The site on bacterial acyl carrier protein poses a mixed chemical problem: exposed leucine and valine side chains lie right beside acidic aspartates. A binder has to cover a greasy surface while accommodating charged groups that are costly to take out of water.

Target sequence: MSDQIETMINEVFIESFEIEENELVPEANIFEDLGLDSLDVVDLVVALQKKFKVEIRTDERIKEIRTLKDLSHFIKELQSDGVGGKASESISESAG

Starting minibinder, 91 residues: PRELVEELVREARAEPRTEAERRAQYFRMRRLALEILARLARRLDPDSEAGRRLRLMLFFFGWHFEESGGPLSKASREKIARKIADFYERQ

The two are predicted to dock like this:
């Protein structure tokens, strides 16, 4: 259930940026509503990596994140991708 | 690179009078900031917590400079210098 991911994200914003819990709605814009700027994102990423025990790769997808909902989806995708790639189906030998 | 960090802090506090001087300040700050981070990246273990934070700083500060493409606000200049200085001091 994604409620735990959202809860953990909210804890990061409360603990690292002193944002009040009532401001942390899914549609809140991280920059415009929560007051971070692009330079603050470094601290946010570090905190998220520690909280979720993931490595956040710096690519263009991270530049598209705007809201807490976007961030939650991004974290969910990272945890799915981090499990490893899907094994390609291997052809069994047919001896016999 | 203590001396480069001190130079970056002085540059961030300067208040140039002309647009040409403000543009020159942007390029000097960009060069100083990215040079400091690059030198620290060579010293730090890339698999350490500090090394990972440094690579994030390179990415997001680089992105910030690219989006600006020109003179930075006083608030942005001071934030850049403070974040780099604070990171340097914790190493």

All structures and shifts in binding described here are a model's predictions, not experimental observations. Each round changes the binder, starting from the best design so far, and is judged against that design.

Problem 1. Is predicted binding to the target diminished in the R53K, K79G variant?

Solution. Yes, greatly diminished. Binder R53, in helix 3, forms a salt bridge with target D43 and lies against V46. Binder K79, in helix 4, pairs with target D37 and D40 and touches L39. The variant cannot be placed reliably on the target. Lost charge pairing or a helix loosened by glycine may be responsible, but neither change is isolated.

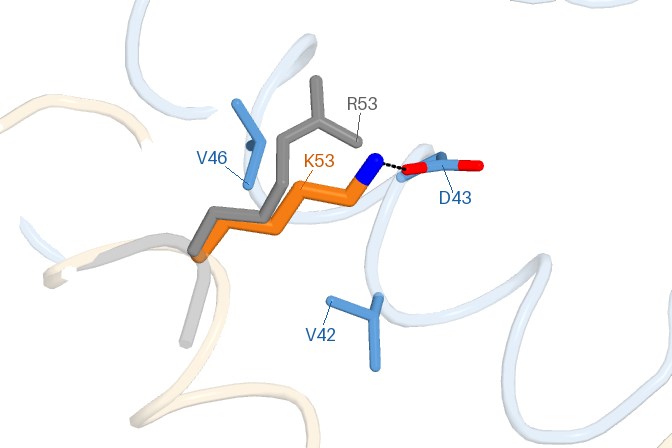
R53K, with the old side chain in gray, the new in orange, and target V42, D43 and V46 in blue. Here and below, any dashes link polar atoms that lie close in one sampled model; some don't hold up in repeat predictions, and the text doesn't count them.

Problem 2. Evaluate the effect of M57Y and F60Y on the binder's predicted affinity.

Solution. Predicted affinity decreases sharply. In helix 3, binder M57 rests on target V42, while binder F60 covers target V41, V42, V45 and I62. No trustworthy complex emerges with the tyrosines, whose bulk or hydroxyls may suit this nonpolar patch poorly.

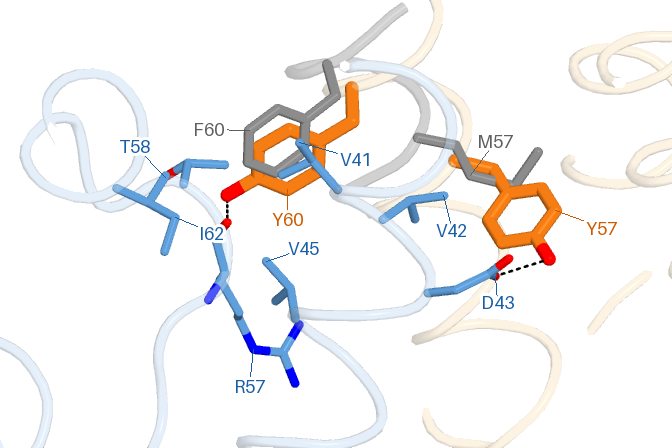
M57Y and F60Y near target V41, V42, V45 and I62.

Problem 3. Rate M57F with H64M: helps, hurts, or neutral?

Solution. Hurts predicted binding badly. Beforehand, binder M57 touches target V42, and binder H64, in helix 3, hydrogen-bonds to target S38 and touches L39. The variant's placement is too uncertain for contacts to explain the loss.

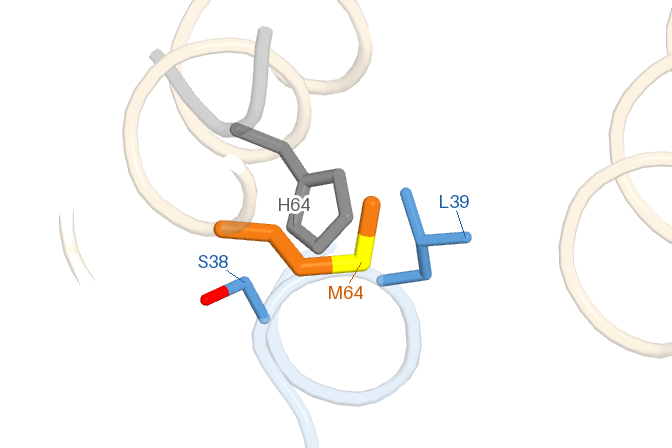
H64M beside target S38 and L39.

Problem 4. Is the interaction with the target likely to be reinforced by R53Y?

Solution. Yes, the model predicts reinforcement. Tyrosine trades the salt bridge with target D43 for a hydrogen bond, keeps contact with V46 and adds V42. It plausibly suits this border by covering valines while offering the aspartate a polar tip. R53Y is carried forward.

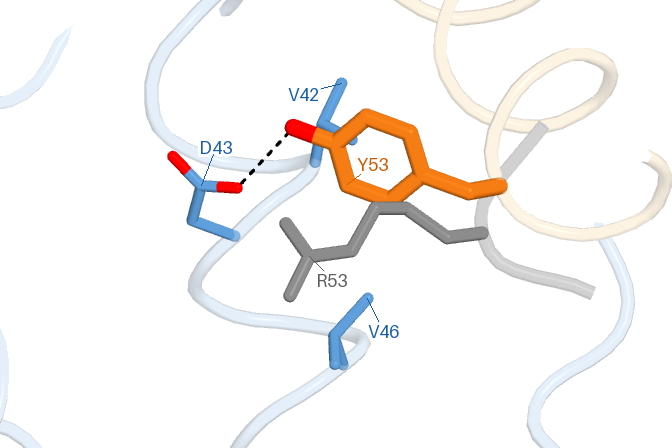
R53Y beside target V42, D43 and V46.

Problem 5. Is predicted binding diminished in the F60L variant?

Solution. Yes, diminished. Leucine keeps target V41 and V42 but no longer reaches V45 or I62. Binder F59 picks up target I62, while binder Y53 loses its hydrogen bond, suggesting that the interface settles differently.

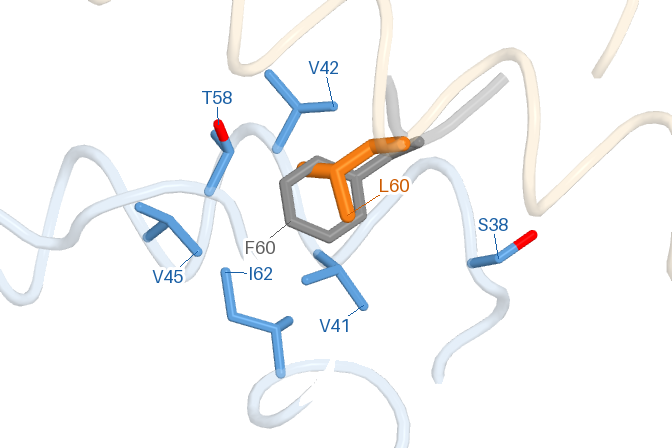
F60L among target V41, V42, V45 and I62.

Problem 6. Evaluate the effect of H64T and I80M on modelled affinity.

Solution. Modelled affinity decreases. Threonine preserves the hydrogen bond to target S38 but gives up histidine's contacts with D37 and L39, and binder W63 leaves target S38. In helix 4, methionine touches target L39 as isoleucine does. Reduced coverage may matter, though either change could be responsible.

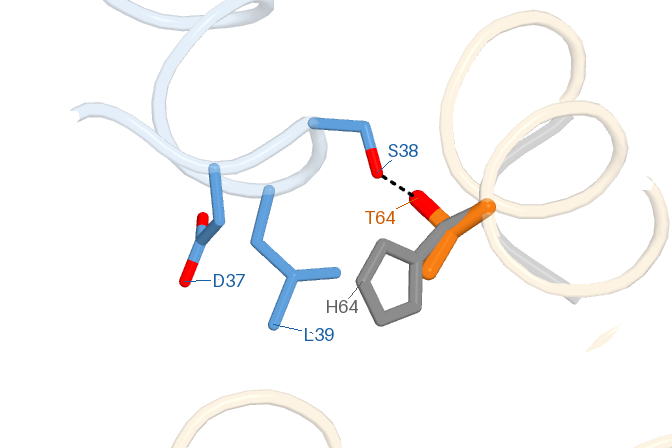
H64T beside target D37, S38 and L39.

Problem 7. Rate Y53K: helps, hurts, or neutral?

Solution. Neutral, by prediction. Lysine still lies across target V42 and V46 and turns the D43 hydrogen bond into a salt bridge. Binder E49 also pairs with target K50. Reaching both valines with a polar-tipped side chain, which the original arginine does not achieve, may matter more than having a ring. The binder keeps Y53.

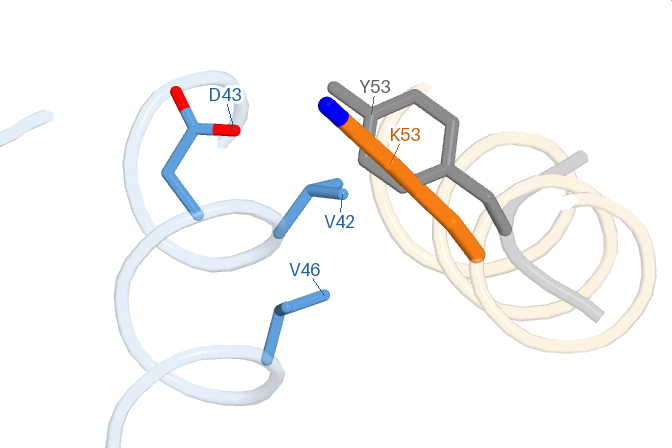
Y53K beside target V42, D43 and V46.

Problem 8. Is the interaction likely to be reinforced by R55E and H64F?

Solution. Yes, it is expected to strengthen. Phenylalanine stays on target L39 but gives up histidine's hydrogen bond to S38 and contact with D37. A nonpolar ring may be the better partner for leucine. Binder position 55, in helix 3, makes no lasting target contact either way, yet its charge reversal could contribute. Both changes are carried forward.

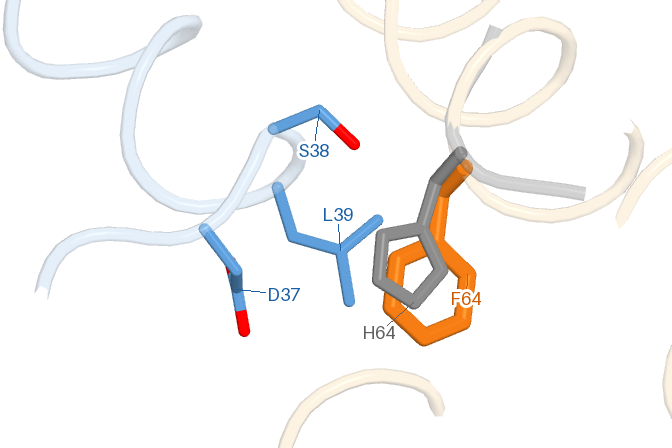
H64F beside target D37, S38 and L39.

Problem 9. Is computed binding diminished in the F59L, F61I variant?

Solution. Yes, severely diminished. In helix 3, binder F59 lies against target T58, D59 and K63, whereas leucine only grazes K63. Binder F61 spans target L39 and V42, whereas isoleucine reaches only L39. Binder E55 gains target T58, but other contacts vanish, including the salt bridge from binder E66 to target K63. The smaller side chains probably fill the interface less well, though their effects cannot be separated.

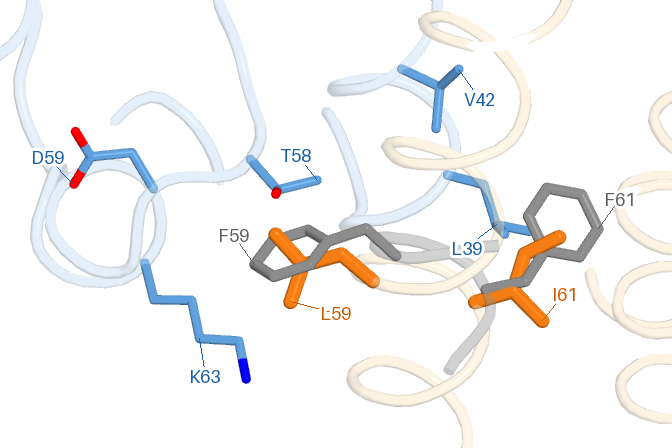
F59L and F61I with target L39, V42, T58, D59 and K63.

Problem 10. Evaluate the effect of A33S and K83M on predicted affinity.

Solution. Predicted affinity increases. Binder K83, in helix 4, touches target L39 and pairs with D43. Methionine gives up that salt bridge and covers both L39 and V42, so nonpolar contact may be worth more here than charge. Binder position 33, in helix 2, has no consistent target contact before or after, although an indirect effect is possible. Both changes are kept.

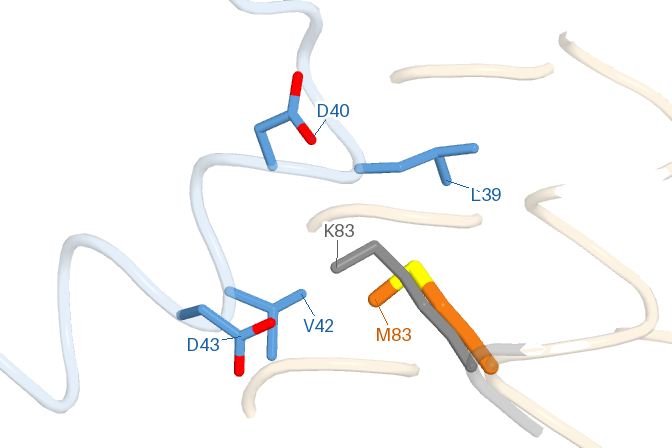
K83M near target L39, D40, V42 and D43.

Problem 11. Rate I80M: helps, hurts, or neutral?

Solution. Hurts modelled binding. Both side chains touch target L39, and binder K79 even gains contact with target D40, so the contacts leave the decline unexplained.

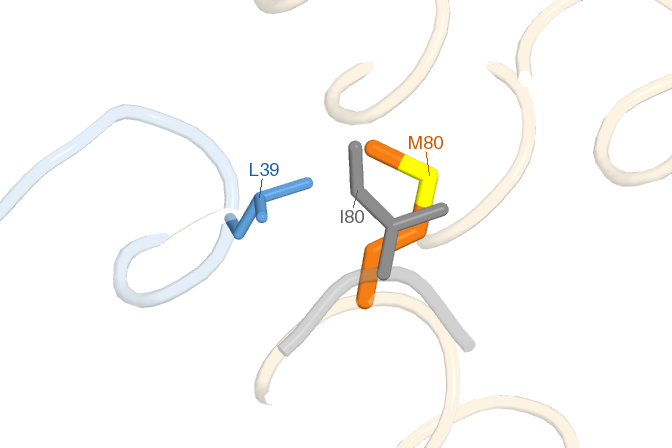
I80M beside target L39.

Problem 12. Is the interaction likely to be reinforced by L56N and M57W?

Solution. No, it is predicted to be badly undermined. Binder L56 and M57, in helix 3, sit on target V45 and V42 respectively, and the variant has no dependable bound arrangement. Asparagine may be too polar for the valines, tryptophan too large, or both.

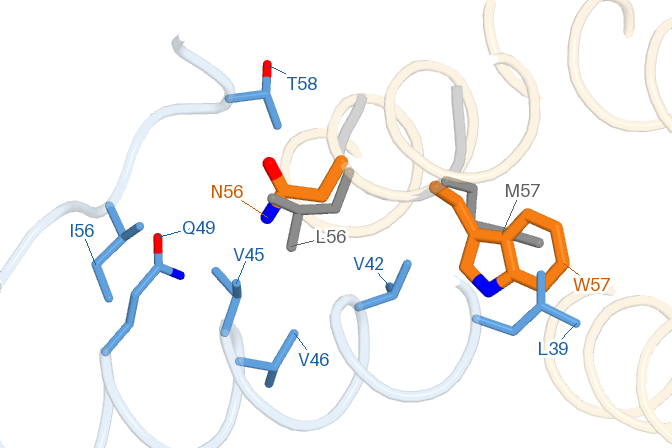
L56N and M57W near target L39, V42, V45 and V46.

Problem 13. Is predicted binding diminished in the F60A variant?

Solution. No, it is essentially undiminished. Alanine gives up the ring's packing against target V41, V42, V45 and I62, and merely brushes S38, L39 and V42. Binder Y53 also loses its hydrogen bond. Neighbours may compensate, since binder L56 gains target T58 and binder W63 gains target V41. Size alone therefore cannot explain the result with F60L. The best design so far retains F60.

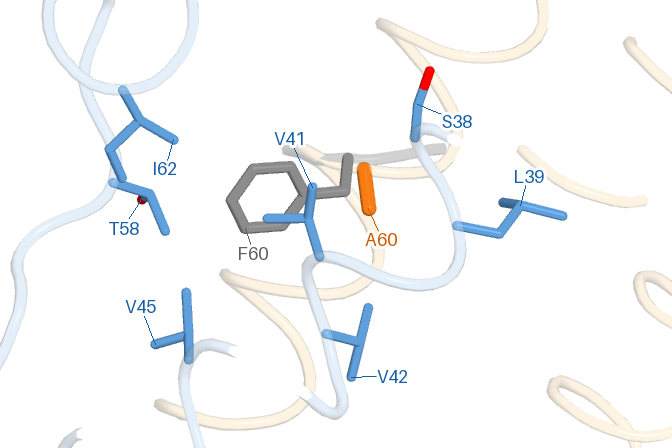
F60A among target S38, L39, V41, V42, V45 and I62.

Problem 14. Evaluate the effect of F64Q on computed affinity.

Solution. Computed affinity decreases steeply. In the best design so far, binder F64 rests on target L39 and makes a backbone hydrogen bond with S38. Glutamine touches both and also hydrogen-bonds to S38, but binder W63 loses target F31. This suggests that the nonpolar ring supplies something a hydrogen bond cannot replace.

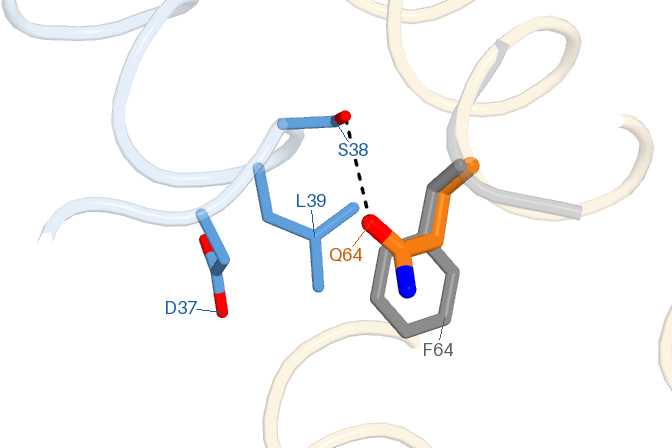
F64Q beside target D37, S38 and L39.

Problem 15. Rate F60L, now in the updated design: helps, hurts, or neutral?

Solution. Hurts predicted binding, this time greatly. Leucine again loses target V45 and I62, and binder Y53 its hydrogen bond. New contacts from binder E55 to target T58 and binder F59 to target E60 apparently do not compensate. Perhaps leucine neither fills the ring's space nor allows the rearrangement that alanine does.

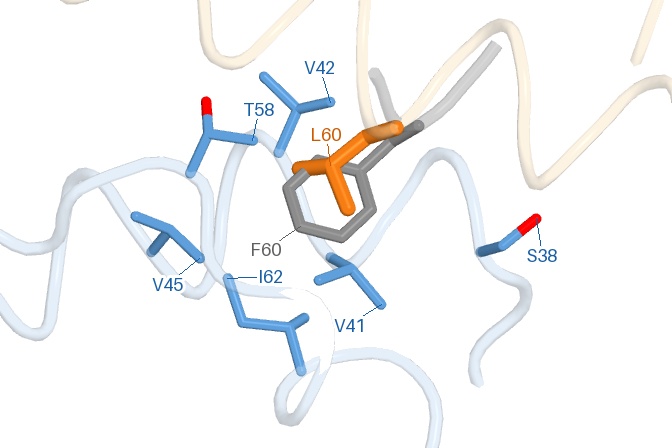
F60L with target V41, V42, V45, T58 and I62.

Problem 16. Is the interaction likely to be reinforced by F61Y?

Solution. No, the modelled interaction is much weaker. Tyrosine keeps target L39 but loses V42. The only addition is a hydroxyl, which probably fits poorly in these nonpolar surroundings.

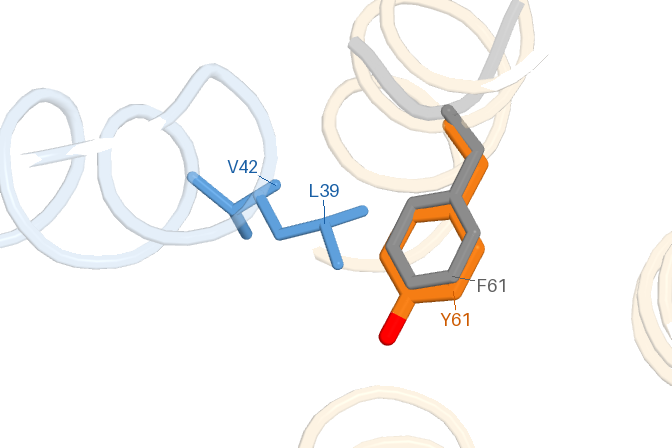
F61Y beside target L39 and V42.

Problem 17. Is predicted binding diminished in the R52Q, Y53K variant?

Solution. Yes, diminished. Binder R52, in helix 3, forms a salt bridge with target E55, which glutamine scarcely reaches. Lysine keeps target V42 but lacks tyrosine's contacts with V46 and D43. The neutral result for Y53K in round 7 points toward R52Q, but lysine makes fewer contacts here, so both may contribute.

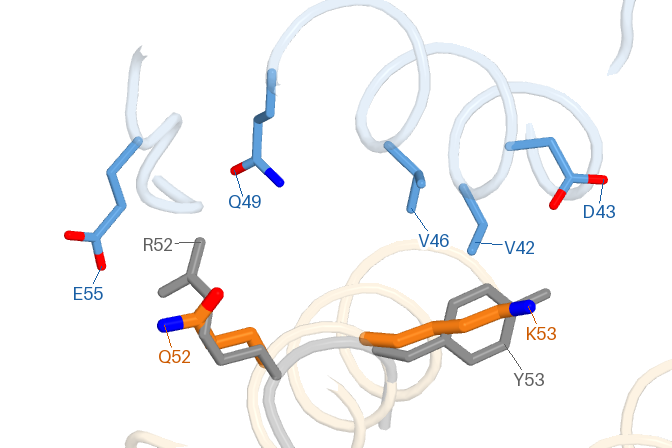
R52Q and Y53K near target V42, D43, V46 and E55.

The best design overall comes from round 10. It carries A33S, R53Y, R55E, H64F and K83M, and is predicted to bind far better than the start, with a confidently modelled interface.

Final sequence: PRELVEELVREARAEPRTEAERRAQYFRMRRLSLEILARLARRLDPDSEAGRYLELMLFFFGWFFEESGGPLSKASREKIARMIADFYERQ

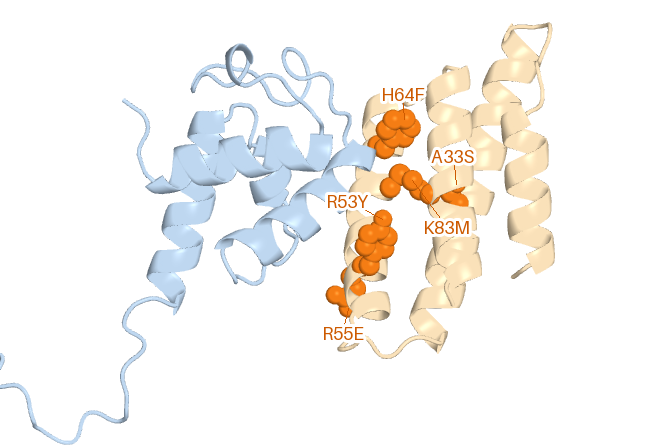
The final complex, with the target in pale blue, the binder in pale orange and the changed side chains as orange spheres.

The predictions favor a binder that lays nonpolar side chains over target L39, V42 and V45. Binder F61, F64, I80 and M83 gather around target L39, while binder L56, M57 and F60 cover the valines, and binder F59 and W63 extend the contact to target K63. At binder position 53, they favor a side chain that spans target V42 and V46 and offers D43 a polar tip, as tyrosine does. Charged partners belong at the rim: binder R52 with target E55, binder E66 with target K63, and binder K79 with target D37 and D40.

The changes predicted to be worth avoiding are polar replacements such as F61Y and F64Q, along with I80M and F60L, even though alanine is tolerated at position 60. Enlarging binder M57, shrinking F59 and removing the rim's positive charges also fare poorly, but that evidence comes only from paired changes.